Engineer: Which surface does this three-helix minibinder cover on its target, a Bacteroidota response regulator transcription factor?

Target: MTINIALAEDQHLFRAGLLSLLEAIPEVCLLYDSPDGKAFLDAYHSAAIKPDICLIDLEMPHMNGSELCNALIQEQADTRMIILSQYYDDITISAMFEKGVHGYLSKNTSISELRAAIQSVHQTGYYMDDHTLTAIRTSVSHKSAPDMALLLSRREKEILQLICQEYTNQEIAEKLFLSNRTVEGHRNNMLCKTGSRNTAGLVIFALKHGIVTLKEL

Starting binder: MSEKMKRIRAKYGKAFVDSFQILVNMPEKAMREAGGTPEARADAQRLIDLAFDRMLPEWRRRN

Predicted starting complex, target first:
């Protein structure tokens, strides 16, 4: 299976070296790379094949990574976004996930974790390590309205708990004796009921409203 | 620091060294996560060499 990736990173030498590491990942196909958010959007709109995943640095000239993510989200681009950044503080991580990004990695990550994040975002729609889950939980209050968990049926809560354990739709379907189509239907209903943009948003909802705890994950 | 790296720092400066150090850390952390076996160490070195060659292609011609 091939995962099409595009990279936005302004540091020329770092971008060159990172491209070689990414190209060494067997399932990765690099479509293009760009030195800033504006050049990235131009390439995105021109590309015959859209990337499955955009790997985005936050610090770039002309249009920074946060602005690039906002633009992709506002046009409802059919791509998933992983941030790769020197900034790894709780406030920034939380804010980016609230905007609708799908994964967040420190530049101090391993190539194995980068590969795992790419695979996870491609397969499940999100990647959150323990630091990220804690950052999100800390940024939402225990005073969240308890009624919001009641929006979900028992079956939907079961599916959401499995999503938070990083199971794929196929694995969830197998565990619950459902078809993949039925699992996707429940997922879509949950997105609608919770006002979530994507699977990462469902994970945030689950943490915020006590459907799962960090201990259970 | 290797003599190779000292010469590169002298010619290209701190910005190159800082970028390369981040790129070296990614395969090296994966090697340590895999237990530092000879195979993991060889794979990490292969990836580091690939990154270095892409960053400084003129050095590749000398080798």
């Amino acid at each position: 299976m091939t995962i099409n990736i595009a990279l936005a990173e302004d540091q020329h030498l770092f971008r060159a070296g990172l491209l070689s590491l990414l190209e060494a990942i067997p399932e990765v196909c690099l479509l293009y790379d760009s030195p800033d958010g504006k050049a990235f959007l131009d390439a995105y709109h021109s590309a015959a094949i859209k990337p499955d995943i955009c790997l985005i640095d936050l610090e770039m000239p002309h249009m920074n990574g946060s602005e690039l993510c906002n633009a992709l989200i506002q046009e409802q681009a059919d791509t998933r976004m992983i941030i790769l950044s020197q900034y790894y503080d709780d406030i920034t991580i939380s804010a980016m996930f609230e905007k609708g990004v799908h994964g967040y990695l420190s530049k101090n990550t391993s190539i194995s974790e980068l590969r795992a994040a790419i695979q996870s975002v491609h397969q499940t729609g999100y990647y959150m390590d323990d630091h990220t889950l804690t950052a999100i939980r800390t940024s939402v209050s225990h005073k969240s309205a308890p009624d919001m968990a009641l929006l979900l049926s028992r079956r939907e809560k079961e599916i959401l708990q499995l999503i938070c354990q990083e199971y794929t739709n196929q694995e969830i379907a197998e565990k619950l004796f459902l078809s993949n189509r039925t699992v996707e239907g429940h997922r879509n209903n949950m997105l609608c009921k919770t006002g979530s943009r994507n699977t990462a948003g469902l994970v945030i909802f689950a943490l915020k409203h006590g459907i799962v705890t960090l201990k259970e994950l | 620091m290797s003599e190779k790296m000292k010469r590169i720092r002298a010619k290209y400066g701190k910005a190159f060294v800082d970028s390369f150090q981040i790129l070296v850390n990614m395969p090296e952390k994966a090697m340590r996560e895999a237990g530092g076996t000879p195979e993991a160490r060889a794979d990490a070195q292969r990836l580091i060499d690939l990154a270095f060659d892409r960053m400084l292609p003129e050095w590749r011609r000398r080798n």

Analyst: Its second and third helices cover a largely hydrophobic face of the target helix carrying L13, F14, G17 and L21, plus the neighboring stretch from K107 to I111. The structures here are computed, and so is every verdict on binding; none is measured.

Engineer: With the starting binder as the reference, tell me plainly whether S19->I helps or harms binding.

Analyst: It harms predicted binding, badly. Binder S19 rests against target F14, and with isoleucine the variant has no reliable placement. A greasy side chain might seem to suit an aromatic neighbor, but there may be too little room for a branched one.

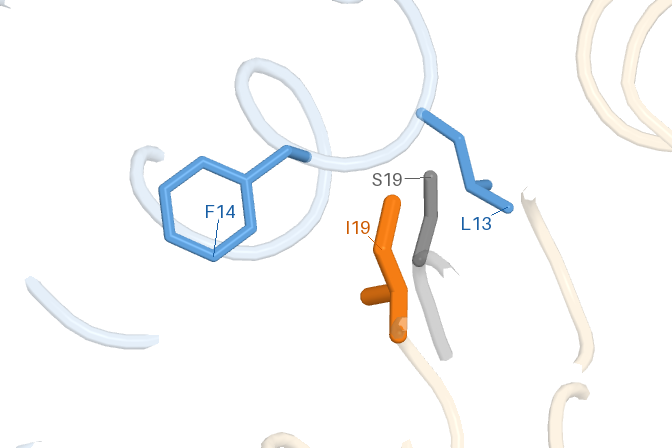
S19->I near target L13 and F14, with the old side chain gray, the new one orange and target residues blue. Each close-up shows one of several predicted models, with close polar atoms joined by dashes; the text counts only contacts that most of the models share.

Engineer: What would you expect from L23->G?

Analyst: Expect much weaker binding. Binder L23 lies across target F14, G17 and L18, and without it the model cannot settle on a complex. Glycine probably leaves a hydrophobic cavity and may also destabilize the helix.

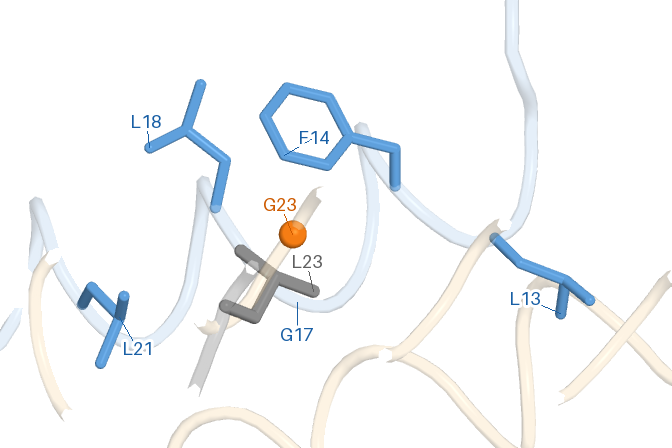
L23->G, overlaid on the reference pose, near target F14, G17 and L18.

Engineer: What is the expected outcome of M26->G with E33->I?

Analyst: Probably far poorer binding. Binder M26 nestles among target L21, K107, T109 and I111, with a backbone hydrogen bond to I111, while binder E33 hydrogen-bonds to target S110. The variant docks uncertainly. Glycine cannot fill that space and isoleucine's side chain cannot hydrogen-bond, so either could be responsible.

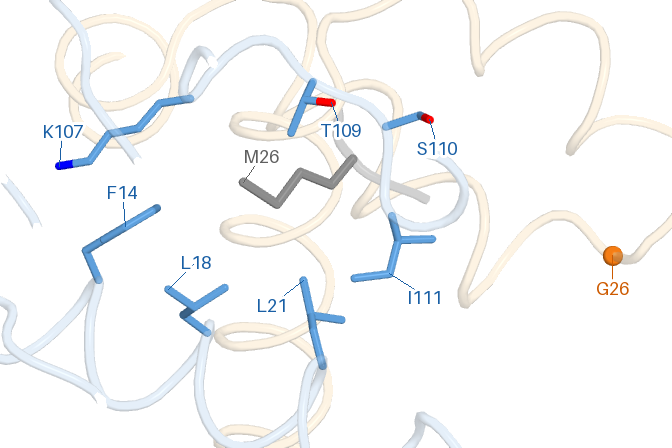
M26->G, overlaid on the reference pose, near target L21, K107, T109 and I111.

Engineer: Would you expect E33->S with A51->Q to loosen the binder's hold?

Analyst: Yes, the predicted hold loosens sharply, and no dependable pose remains. Binder A51 sits against target G17 and L21, its backbone hydrogen-bonded to target S20. Glutamine may crowd that close approach, while serine at binder position 33 may fall short of target S110. Their effects cannot be separated.

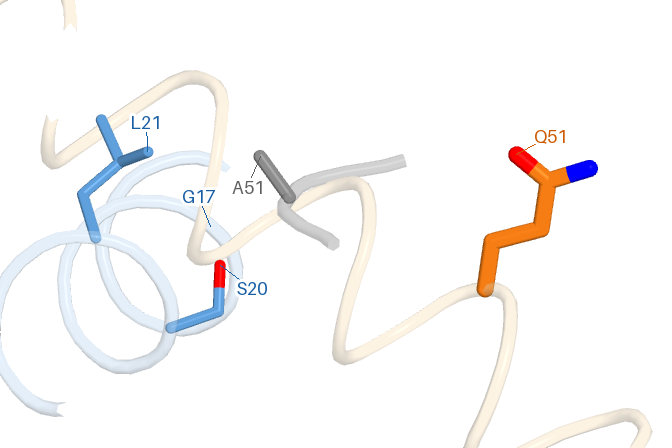
A51->Q, overlaid on the reference pose, near target G17, S20 and L21.

Engineer: Should M26->W go into affinity maturation?

Analyst: No; it severely undermines predicted binding, leaving the binder's position in doubt. Methionine can bend to fit between target L21 and the K107 loop. Tryptophan is hydrophobic too, but its rigid rings probably fit poorly and could disturb the backbone bond to target I111.

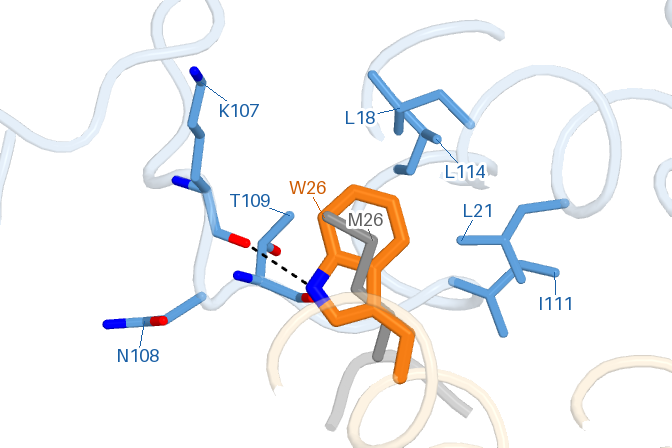
M26->W near target L21, K107, T109 and I111.

Engineer: Sort P27->A with D43->E into a bin: stronger, weaker or no change.

Analyst: Stronger, by prediction, so this variant becomes the reference. Binder P27 contacts target L21, whereas alanine only grazes target I111. Binder position 43 makes no lasting contact with either side chain. Binder M26 shifts its packing from target I111 to S110, binder L50 loses a backbone bond to target S20, and binder A51 leaves target L21.

Those contacts don't explain the gain. Alanine and glutamate both favor helices more than the residues they replace, which may help, but neither substitution is isolated.

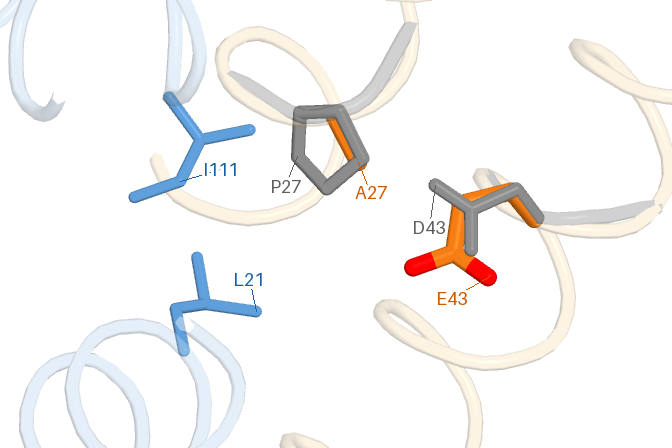
P27->A and D43->E, with target L21 and I111.

Engineer: Does F16->E with S19->Q help or harm?

Analyst: It does great harm to predicted binding. In the reference, binder F16 and S19 both touch target L13, and S19 also meets target F14. The variant finds no convincing fit. Glutamate puts charge by a hydrophobic patch, and glutamine, like isoleucine earlier, may be too large at position 19. Either could suffice.

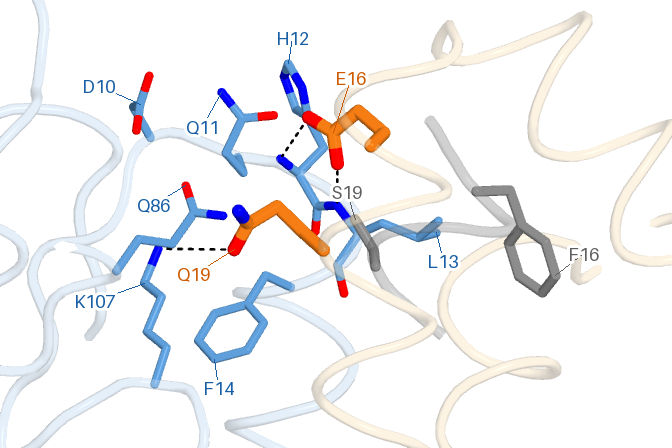
F16->E and S19->Q near target L13 and F14.

Engineer: What would you expect if K4->T were applied?

Analyst: Expect roughly unchanged binding. Position 4 is on the binder's first helix, and neither lysine nor threonine engages the target steadily. The reference keeps K4.

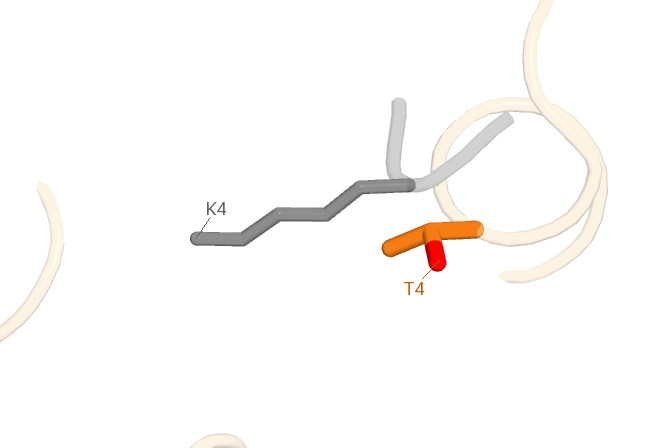
K4->T, with no target residue close enough to draw.

Engineer: What is the likely outcome of F16->Y with L50->I?

Analyst: Probably greatly diminished binding. Tyrosine retains the binder's contact with target L13, and isoleucine packs against target S20, which leucine only brushes. Meanwhile, binder M26 trades target L21 for F14. That shift might matter, as might the added hydroxyl or isoleucine's weaker helix preference, but the contacts offer no clear cause.

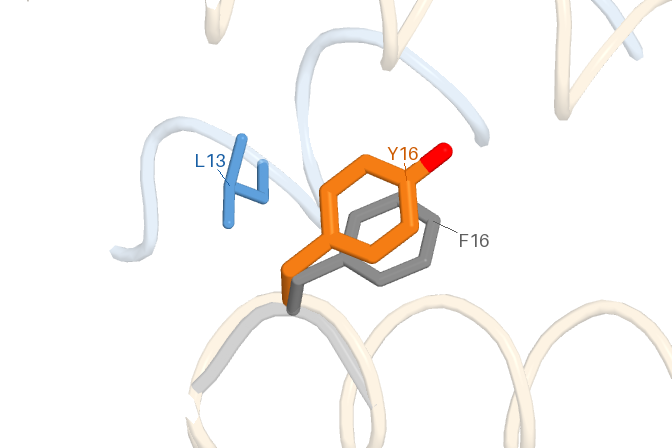
F16->Y beside target L13.

Engineer: Would L50->V with M55->K loosen the hold?

Analyst: Yes, greatly, in the prediction, which gives no trustworthy docking. Binder M55 covers target L13 and G17, where lysine would probably bury an unpaired charge. Binder L50 only skims target S20, but valine branches near the backbone, like isoleucine, and could weaken the helix. Neither substitution can be singled out.

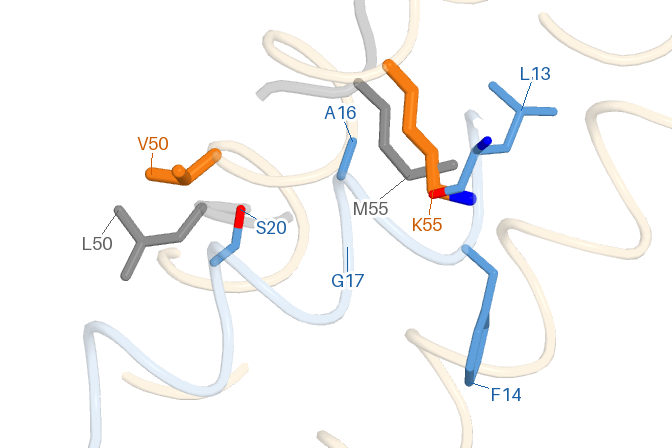
L50->V and M55->K near target L13, G17 and S20.

Engineer: Should E33->T with R54->W go into maturation?

Analyst: No; predicted binding falls steeply, and the complex becomes uncertain. Binder R54 lies along target A16 and S20 and forms a salt bridge with target E23, which tryptophan cannot do. Threonine may also miss binder E33's bond to target S110. Every variant replacing E33 so far carries another substitution, so its own importance is unresolved.

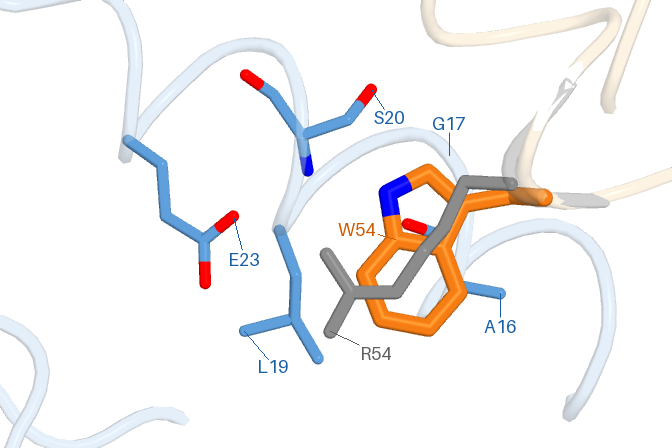
R54->W, overlaid on the reference pose, near target A16, S20 and E23.

Engineer: Which bin does N25->D fall into?

Analyst: No change in predicted binding. Neither asparagine nor aspartate at binder position 25 keeps a target contact. Binder K29 gains packing against target N108 without evident benefit, and the reference stands.

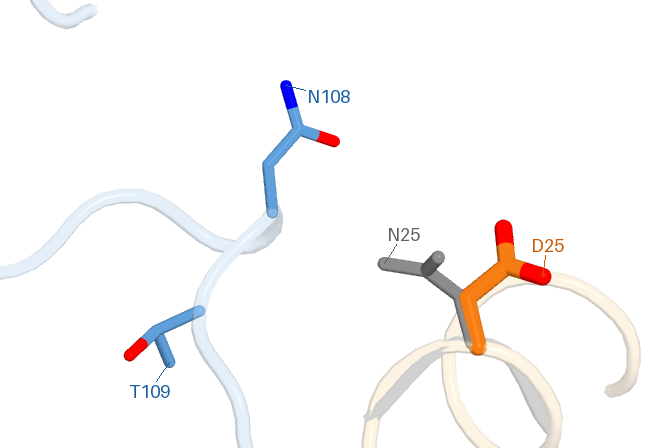
N25->D near target N108 and T109.

Engineer: Does A15->E together with N25->D help or harm?

Analyst: Neither, really, as modelled. Binder A15 scarcely reaches target L13, while glutamate lies against it, and binder D25 again stays clear. Position 15 seems peripheral enough to tolerate charge. Neither substitution is carried forward.

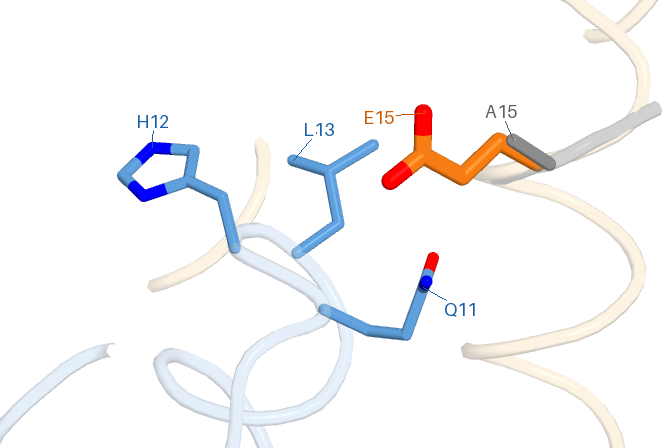
A15->E near target Q11, H12 and L13.

Engineer: What would you expect from A51->R?

Analyst: Expect far weaker binding. Binder A51 faces target G17, with its backbone bonded to target S20, and arginine leaves no credible pose. Glycine's lack of a side chain lets helices approach closely, so a long residue opposite probably pushes them apart. That also fits the earlier glutamine variant.

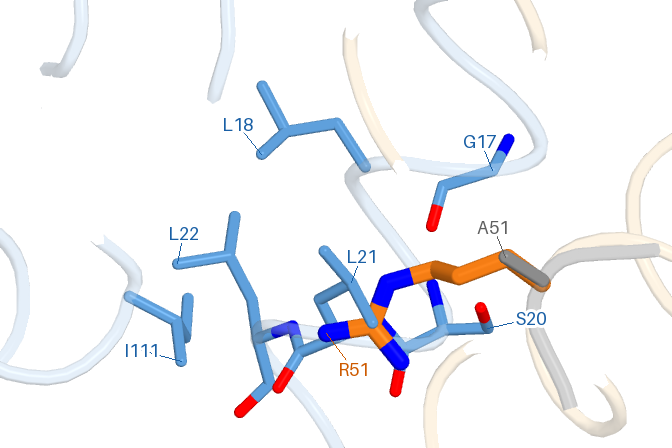
A51->R, overlaid on the reference pose, near target G17, S20 and L21.

Engineer: What is the expected outcome of P57->A?

Analyst: Probably much improved binding, making this the new reference. Binder position 57 has no persistent target contact before or after, but neighboring E58 now packs against target H12, L13 and A16. Proline interrupts a helix's backbone hydrogen bonding, so alanine plausibly lets the end of the third helix settle along the target.

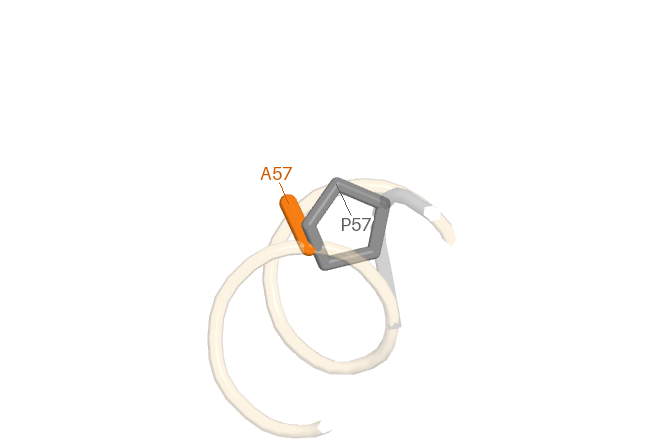
P57->A, with no target residue close enough to draw.

Engineer: Which design is best overall?

Analyst: The one carrying P27->A, D43->E and P57->A. It has a confidently modelled interface and far better predicted binding than the start.

Final binder: MSEKMKRIRAKYGKAFVDSFQILVNMAEKAMREAGGTPEARAEAQRLIDLAFDRMLAEWRRRN

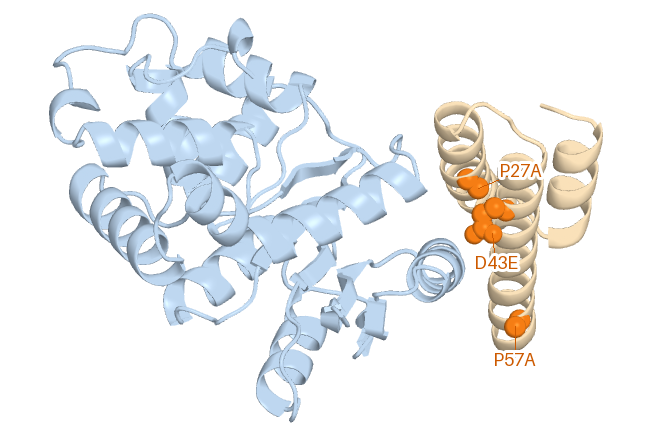
The final complex, with the target pale blue, the binder pale orange and side chains that differ from the start as orange spheres.

Engineer: So what does this target want from a binder?

Analyst: The predictions favor a snug hydrophobic center: binder L23 over target F14, G17 and L18, and flexible M26 between target L21 and the loop. Binder positions 19 and 51 appear to need small side chains. Single substitutions support all four.

With less direct evidence, they favor keeping nonpolar binder F16 and M55 on target L13, and polar partners at the rim: binder R54 for target E23, K29 for target N108, and E33 for target S110 and S112.

They also favor helices free of internal proline, most clearly at binder position 57, with E58 and W59 reaching target L13 in the final model. Binder positions 4, 15 and 25 tolerate the substitutions tried. Avoid hollowing out the center, crowding target F14 or G17, placing rigid bulk at binder position 26 and, more tentatively, burying charge against target L13.